# Nanobody substitutions against a Pseudomonadota helix-turn-helix domain

Target, a helix-turn-helix domain from Pseudomonadota: MIAGREVISSIEALMQARTLYRDANLTLGRLARRAGIPARQISGAINRTTGKNVSQYVNEFRIAEACQLLQSTDKPVAAIMFEAGFQTKSNFNREFRRVTGLSPVEWRQQKSGAA

Starting nanobody, numbered sequentially along its chain: QVQLQESGGGLVQAGGSLRLSCAASGNILSFLAMGWYRQAPGKERELVASITVAGSTNYADSVKGRFTISRDNAKNTVYLQMNSLKPEDTAVYYCAASQALNALNPYYPGGVGLYWGQGTQVTVSS

Modelled complex:
């Protein structure tokens, strides 16, 4: 049995490749094959460590990229949403607020809201 | 390539204060969690403080009430204000960051899957 730390470390290393989470059709099964770790061990480790399911965990990487693009480009919010791997505005907006506490528009405006 | 650069370390007398800063540079990433770990001689690296992009904080019990973490999301910079310093706070302090919201947490005191700075020495004399 692989320790929970090693499972989380392996998954985070895969997410650093960035292309994996951008795939809106990423499944737990595909993630498990890429990691070489049984799917149940992945979902268990994520839940024990974060209290979240795999989908919420993957979405955090997507939201991190969206945050970056919102501040570093002038791309429309919808374009950024799709590039980061979301399929719907409602899911994107909900996850964005869950992760950051702000809307995508509010996040972008932080750069212009200097001290 | 992402780089984390710490500054603000040094020598200070017990009861004094220091402010650490850590700025991210290189490849552009928005870190959802940033924070500070420390490692004293002969001890394991431990989480000191963490802060999320939404402003949620976590502190080691040994520093609560004395240390304050804050961040500037626009600059990808995290700060640690260290007040009422004690000799036992002497350590190398490492900045750490992650794109995962919960990667800096007490369950993994040595951290996993993090971007790390090179460390800055804090020495508190009696």
């Amino acid at each position: 049995m692989i320790a929970g730390r090693e499972v989380i470390s392996s998954i985070e290393a895969l997410m650093q490749a960035r292309t994996l989470y951008r795939d809106a059709n990423l499944t737990l099964g595909r993630l498990a094959r890429r990691a070489g770790i049984p799917a149940r061990q992945i979902s268990g480790a994520i839940n024990r460590t974060t209290g979240k399911n795999v989908s919420q965990y993957v979405n955090e990487f997507r939201i991190a990229e969206a945050c970056q693009l919102l501040q570093s480009t002038d791309k429309p919010v919808a374009a950024i949403m799709f590039e980061a791997g979301f399929q719907t505005k409602s899911n994107f907006n909900r996850e964005f607020r869950r992760v950051t506490g702000l809307s995508p528009v509010e996040w972008r405006q932080q750069k212009s809201g200097a001290a | 390539q992402v780089q984390l650069q710490e500054s603000g370390g040094g020598l200070v007398q017990a009861g004094g204060s220091l402010r650490l800063s850590c700025a991210a540079s290189g490849n552009i990433l928005s870190f959802l969690a940033m924070g500070w770990y420390r490692q004293a001689p002969g001890k394991e690296r431990e989480l000191v403080a963490s802060i999320t992009v939404a402003g949620s904080t976590n502190y080691a019990d040994s520093v609560k009430g004395r240390f304050t973490i804050s961040r500037d999301n626009a600059k990808n910079t995290v700060y640690l204000q260290m007040n009422s310093l004690k000799p036992e706070d002497t350590a190398v302090y490492y900045c750490a960051a992650s794109q995962a919201l919960n990667a800096l947490n007490p369950y993994y005191p040595g951290g996993v899957g993090l971007y790390w700075g090179q460390g800055t020495q804090v020495t508190v004399s009696s």

All structures and effects on binding here were computed, not measured, and may be mistaken.

## Leu32→Trp + Ala100→Trp + Val112→Lys

Predicted affinity fell sharply from that of the starting nanobody, which remained the baseline. In CDR1, Leu32 had packed against target Glu60, Ala64 and Val99. In CDR3, Ala100 had grazed target Tyr57 and Phe61, and Val112 had rested on target Arg5 and Ser9. The mutant could not be placed reliably, so crowding by the tryptophans is only a possible explanation.

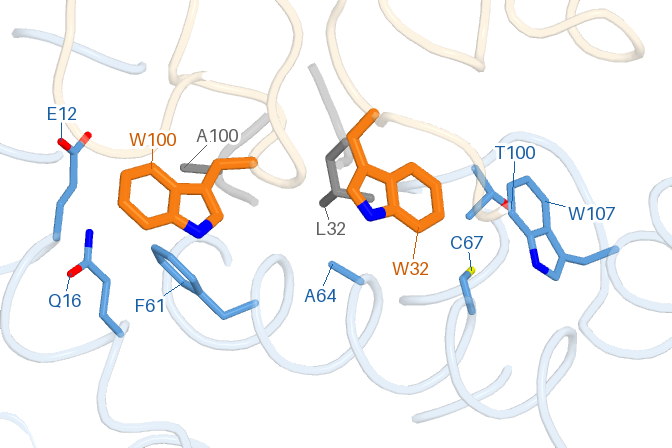
Leu32→Trp and Ala100→Trp near target Phe61, Ala64 and Trp107, with old side chains gray, new ones orange and target residues blue. These views use one predicted model apiece and draw its polar contacts as dashes; the description keeps to bonds found in a majority of the models.

## Ser30→Tyr + Gly113→Arg + Tyr115→Gly

This mutant was predicted to be damaging, and its binding mode was uncertain. Ser30 in CDR1 had sat against target Cys67 and hydrogen-bonded to the backbone of target Gln68, a close approach that may not suit a ring. The CDR3 substitutions put a long, charged side chain near target Glu12 and removed the ring that had packed on target Gln16.

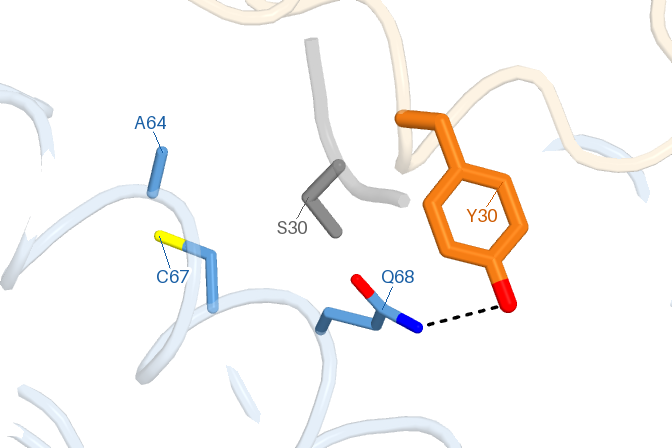
Ser30→Tyr beside target Ala64, Cys67 and Gln68.

## Leu29→Ser + Leu101→Phe + Tyr108→Arg

These substitutions were predicted to be tolerated, with no clear gain, so the baseline stood. The nanobody shifted. Ser29 hydrogen-bonded to target Gln68, and Phe101 spread over target Ile63, Ala64 and Val99 but lost leucine's backbone hydrogen bond to target Glu60. Arg108 traded tyrosine's packing and hydrogen bonds at target Gly4, Arg5 and Thr49 for a salt bridge with target Glu12. Gains and losses may have cancelled.

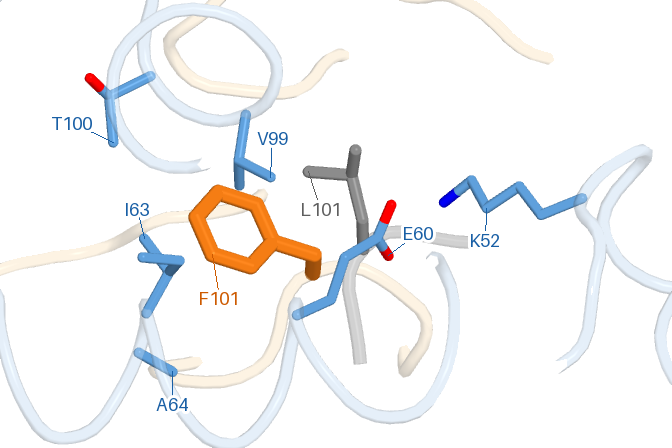
Leu101→Phe among target Glu60, Ile63, Ala64 and Val99.

## Ser30→Gln + Asn102→Leu + Tyr115→His

The predicted effect was negative. The mutant lengthened the serine beside target Gln68, made the CDR3 contact with target Thr50 nonpolar, and shrank the ring on target Gln16. No dependable model of the complex emerged to show which change mattered.

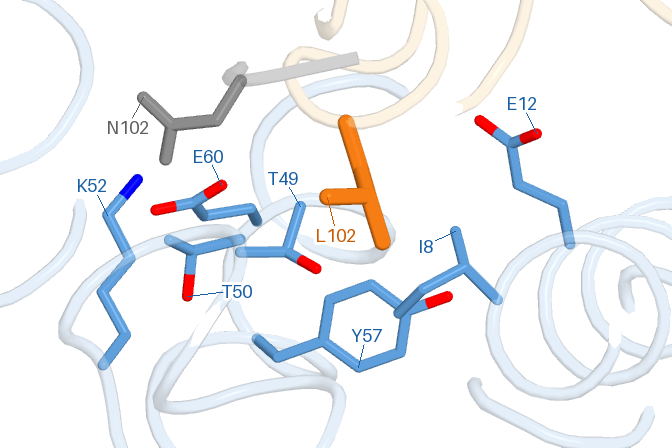
Asn102→Leu near target Thr49, Thr50 and Lys52.

## Ser30→Met + Leu101→His + Tyr108→Leu

Predicted affinity fell, and the mutant's position on the target was unresolved. Leucine lacks the hydroxyl and broad ring that Tyr108 had brought to target Gly4, Arg5 and Thr49. That loss may have contributed, as may the longer side chain at binder position 30 or the polar ring replacing Leu101 at target Glu60.

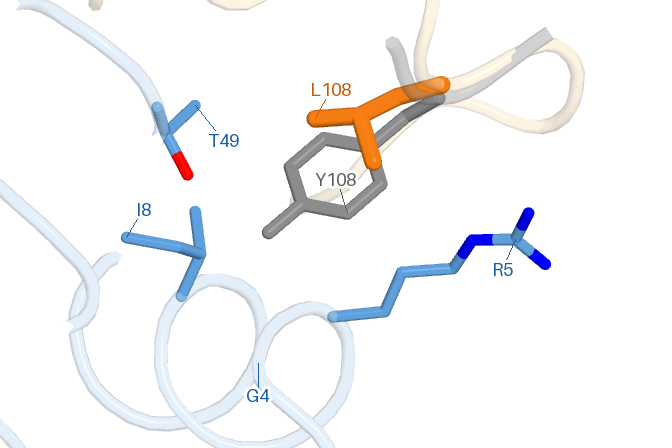
Tyr108→Leu near target Gly4, Arg5 and Thr49, with the mutant laid onto the baseline's pose.

## Leu32→Tyr + Leu101→His

The pair was predicted to be severely damaging and gave no trustworthy pose. Both leucines had packed on target Glu60, and Leu32 also reached target Ala64 and Val99. As with the earlier tryptophan, an aromatic ring at binder position 32 may have been too large, though His101 could also have been responsible.

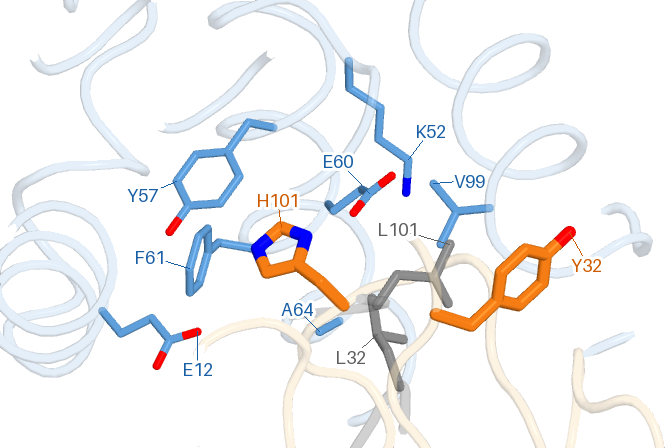
Leu32→Tyr and Leu101→His near target Glu60, Ala64 and Val99.

## Gln99→Arg + Ala100→Val + Tyr115→Leu

Predicted affinity rose, and this CDR3 mutant became the baseline. Arg99 kept glutamine's packing on target Phe61 and Ala64. Val100 packed on target Tyr57 and Phe61, which alanine had only brushed, so a modest increase in nonpolar bulk plausibly improved the fit. Leu115 gave up the contact with target Gln16, and Tyr108 lost its hydrogen bond to target Thr49.

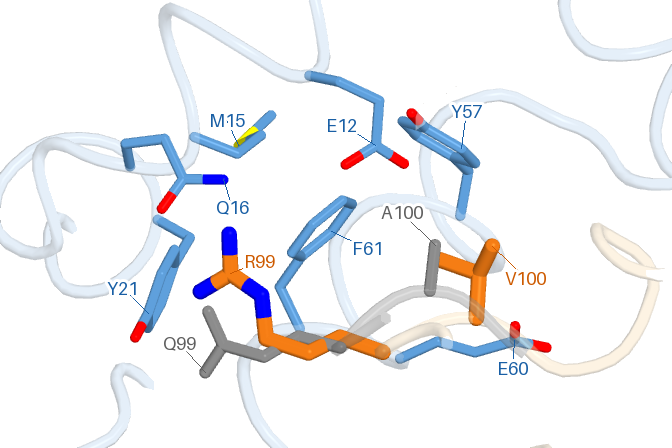
Gln99→Arg and Ala100→Val near target Tyr21, Tyr57 and Phe61.

## Ile28→His + Gly111→Gln

The predicted effect was strongly negative, with no reliable placement. Ile28 in CDR1 had only lightly touched target Gln68, as had Gly111 in CDR3 at target Arg5. Such faint contacts do not explain the loss, although the loop may have needed glycine's backbone freedom.

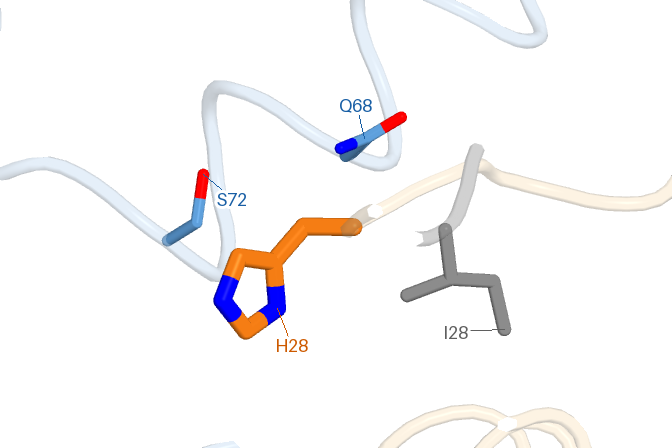
Ile28→His near target Gln68 and Ser72, with the mutant laid onto the baseline's pose.

## Ser30→Gly + Ala54→Asn + Ala103→Gly

Predicted affinity rose sharply, and all three substitutions entered the baseline. Gly30 only skimmed target Gln68, where serine had packed, but the nanobody gained hydrogen bonds from the Leu29 backbone to the target Glu65 backbone and from framework Asn76 to target Gln68. Removing the side chain may have let CDR1 settle differently. Asn54 in CDR2 packed on target Thr100 as alanine had, and position 103 still made no lasting contact. No substitution was tested alone.

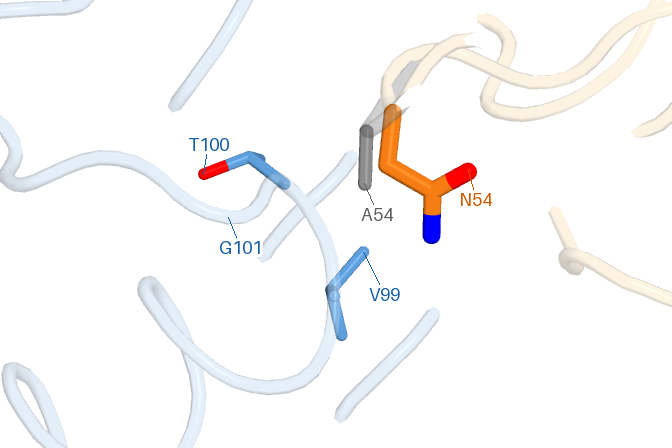
Ala54→Asn beside target Val99, Thr100 and Gly101.

## Gly30→Ser + Tyr107→Asp + Gly111→Lys

This combination was predicted to be very damaging. Ser30 packed on target Cys67 and Gln68, but the nanobody shifted and lost the hydrogen bonds just gained by Leu29 and Asn76. In CDR3, Asp107 lost tyrosine's packing on target Arg48, and Lys111 lost glycine's backbone hydrogen bond to target Arg5. Both loops were disturbed, so either could account for the drop.

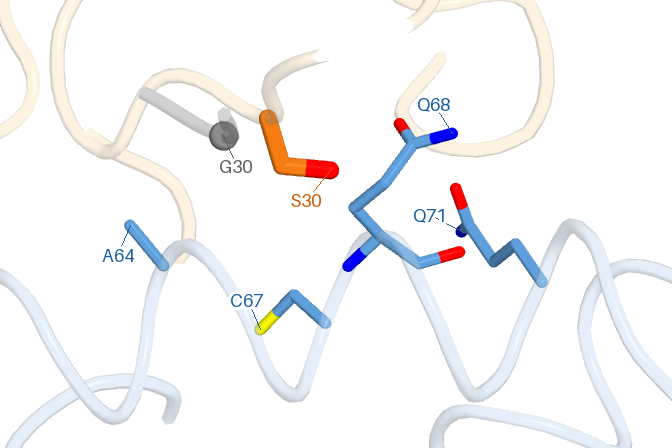
Gly30→Ser beside target Ala64, Cys67 and Gln68.

## Gly30→Ser + Val100→Tyr

Predicted affinity fell steeply. Tyr100 kept contact with target Phe61 but left target Tyr57 and Glu60 for Gln16 and Ala64, while Ser30 hardly reached target Gln68. The nanobody moved, and Leu29 again lost its backbone hydrogen bond to target Glu65. The ring was probably too large for valine's site.

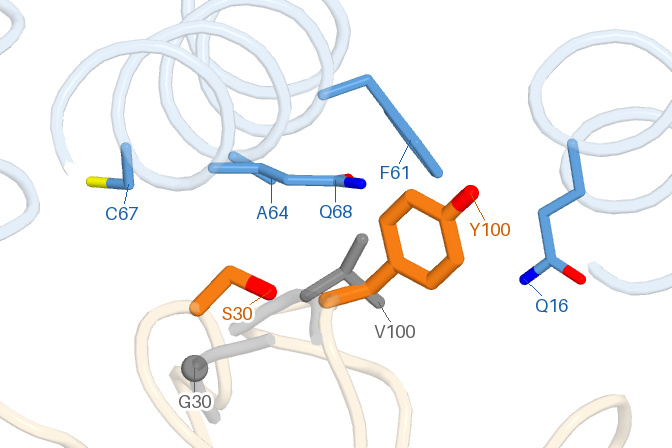
Val100→Tyr and Gly30→Ser near target Gln16, Phe61 and Gln68, with the baseline laid onto the new pose.

## Val100→Tyr + Leu101→Ile + Pro109→Gly

The predicted effect of these CDR3 substitutions was strongly negative. Tyr100 made the same switch of partners, and the nanobody again shifted, this time with Gly30 intact, which strengthened the case against the tyrosine. Ile101 still packed on target Glu60 and Val99 but lost the backbone hydrogen bond to Glu60. Neither residue at binder position 109 held a steady contact.

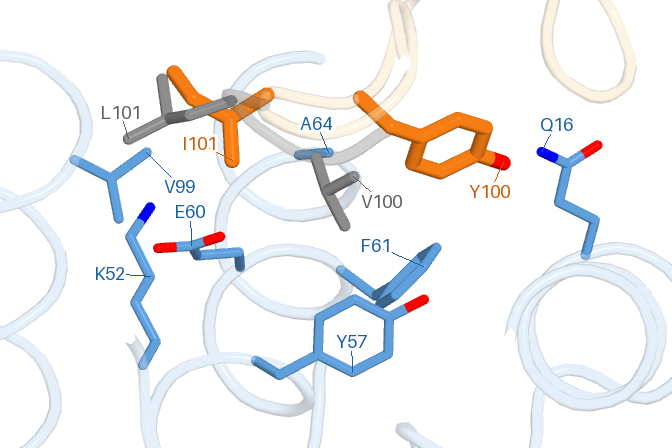
Val100→Tyr and Leu101→Ile near target Tyr57, Glu60, Phe61 and Val99.

## Asn102→Ser + Leu115→Tyr

The pair was predicted to be advantageous and was carried into the baseline. Ser102 kept asparagine's packing on target Thr50 but dropped its hydrogen bond to target Lys52. The restored Tyr115 just reached target Gln16, where leucine had made no steady contact. These small changes do not explain the gain.

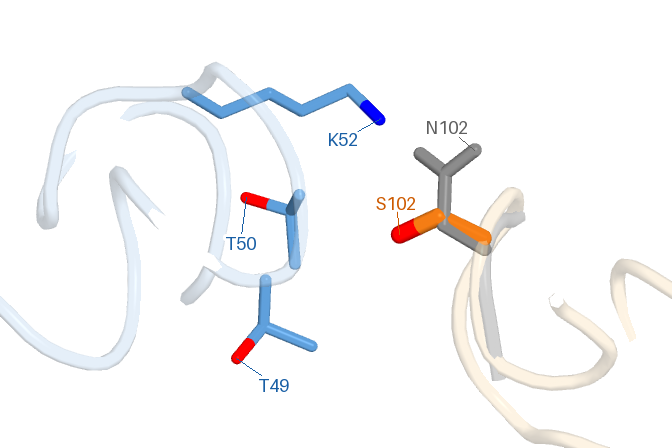
Asn102→Ser beside target Thr49, Thr50 and Lys52.

## Leu29→Phe + Arg99→Tyr + Gly113→Arg

Predicted affinity fell a long way. By this stage, Arg99 hydrogen-bonded to target Tyr21 and the backbone of target Phe61. Tyr99 made neither bond, and its neighbour Val100 lost its packing on target Glu60 and Phe61. Phe29 left target Arg18 to pack around Tyr21 and Phe61, and Arg113 lay against target Glu12, but the added packing apparently did not compensate.

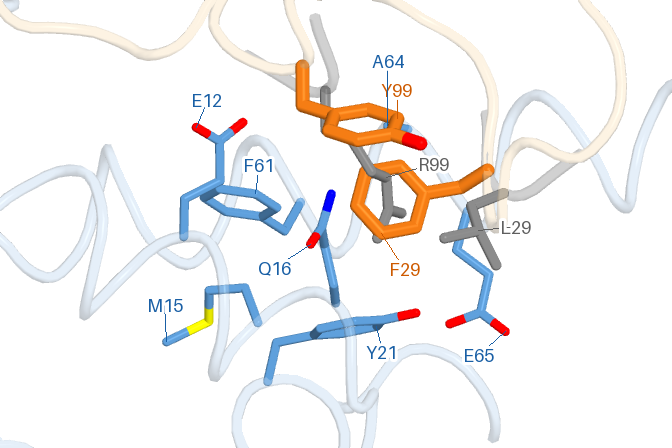
Leu29→Phe and Arg99→Tyr near target Tyr21, Phe61 and Glu65.

## Val53→Ile + Ser102→Leu

This mutant was predicted to be damaging. In CDR2, Ile53 kept valine's contacts with target Val99, Thr100 and Trp107 and added target Cys67. Leu102 packed on target Thr50 as serine had. The contacts offer no explanation, though leucine at binder position 102 had also accompanied an earlier decline.

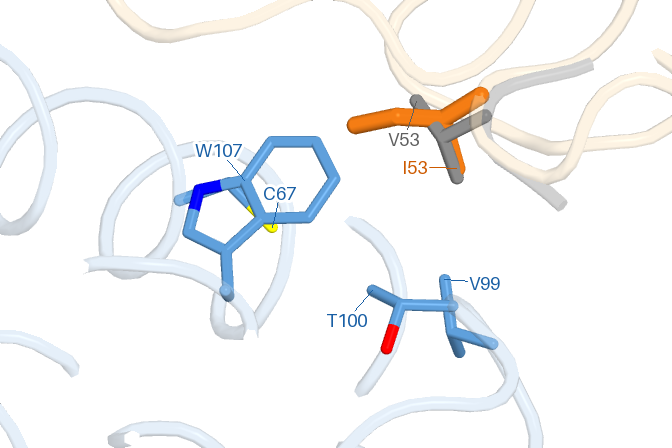
Val53→Ile among target Cys67, Val99, Thr100 and Trp107.

## Arg99→His + Pro109→Gly

The predicted effect was large and negative. His99 still packed on target Phe61 but made none of arginine's hydrogen bonds, perhaps for lack of reach. Gly109 lost the backbone hydrogen bond that proline made to target Arg5 in this baseline, and Tyr108 also came away from Arg5. Proline's rigidity may have helped hold that stretch of CDR3 in place.

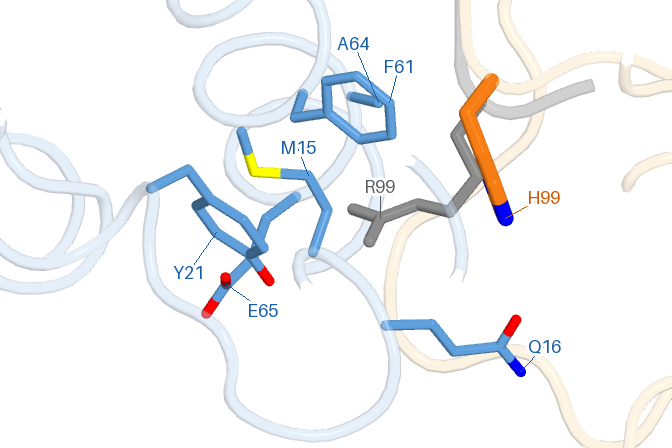
Arg99→His near target Tyr21, Phe61 and Glu65.

## Gly30→Ser + Arg99→Trp + Val100→Leu

Predicted affinity fell heavily. Trp99 packed on target Phe61 without arginine's hydrogen bonds, and Leu100 kept target Tyr57 and Phe61 but lost Glu60. Ser30 formed hydrogen bonds to target Ala64 and Gln68, while Ile28 and Asn76 lost their contacts with Gln68. The new bonds seemingly could not offset the losses.

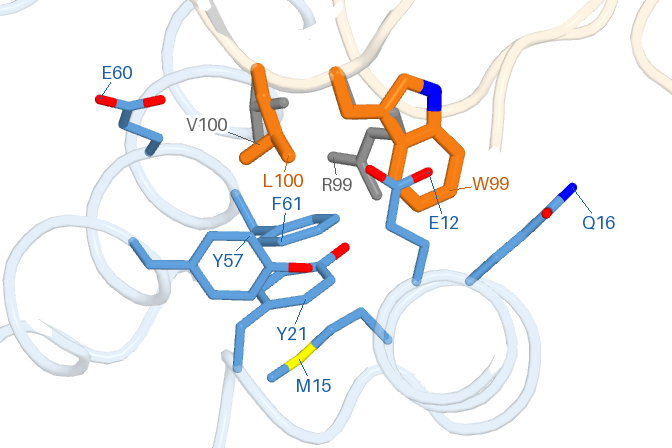
Arg99→Trp and Val100→Leu near target Tyr21, Tyr57, Glu60 and Phe61.

## Gly30→Leu + Arg99→Met + Ser102→Glu

These substitutions were predicted to be highly damaging, leaving the baseline unchanged. Leu30 packed on target Cys67 and Trp107, and Glu102 formed a salt bridge with target Lys52. Met99 touched target Glu12 and Phe61, but its uncharged side chain did not replace arginine's hydrogen bonds. That loss, with Ile28 and Asn76 again leaving target Gln68, probably outweighed the gains.

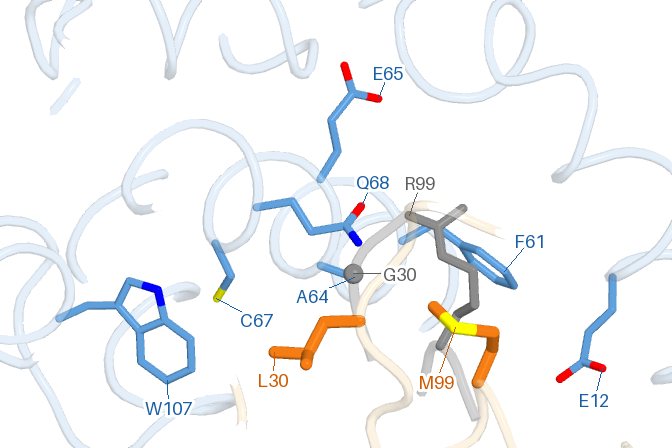
Arg99→Met and Gly30→Leu near target Glu12, Phe61, Cys67 and Trp107.

## The resulting design and what the predictions favor

The best design carried Ser30→Gly + Ala54→Asn + Gln99→Arg + Ala100→Val + Asn102→Ser + Ala103→Gly. Its predicted affinity was far above that of the starting nanobody, and its interface was modelled with confidence.

Final sequence: QVQLQESGGGLVQAGGSLRLSCAASGNILGFLAMGWYRQAPGKERELVASITVNGSTNYADSVKGRFTISRDNAKNTVYLQMNSLKPEDTAVYYCAASRVLSGLNPYYPGGVGLYWGQGTQVTVSS

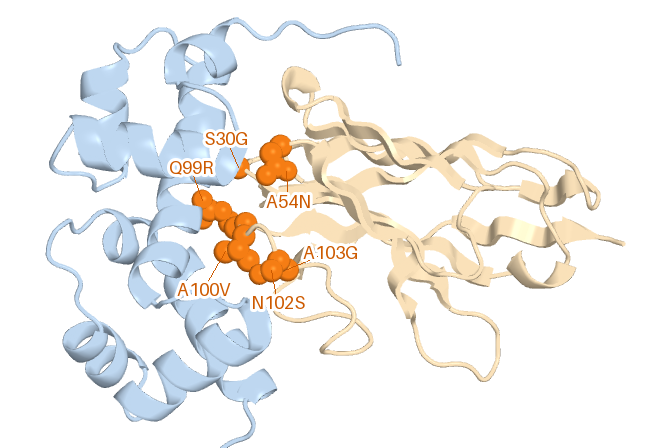
The final complex, with the target pale blue, the nanobody pale orange and side chains that differ from the start as orange spheres.

Every mutant combined substitutions, so preferences at single positions remain inferences. The predictions favor an interface centred on the target helix bearing Tyr57, Glu60, Phe61 and Ala64. At binder position 99 they favor arginine, which can both pack on target Phe61 and hydrogen-bond to target Tyr21. Position 100 appears to need a compact nonpolar side chain such as valine. Leu101 supplies packing and a backbone hydrogen bond at target Glu60, although phenylalanine was tolerated in one shifted pose.

In CDR1, the predictions favor glycine at position 30 and leucine at 32, with Ile28 and framework Asn76 meeting target Gln68. Val53, Asn54 and framework Asn73 cover the target's Val99, Thr100 and Trp107 patch. In CDR3, they favor a small polar residue at 102 against target Thr50, and keeping Tyr108, Pro109, Gly111 and Val112 around target Arg5.

They argue against replacing Arg99 or Gly111, restoring a side chain at binder position 30, putting large rings at 32 or 100, and using leucine at 102. Added packing or a new salt bridge did not raise predicted affinity when it came at the expense of these established contacts.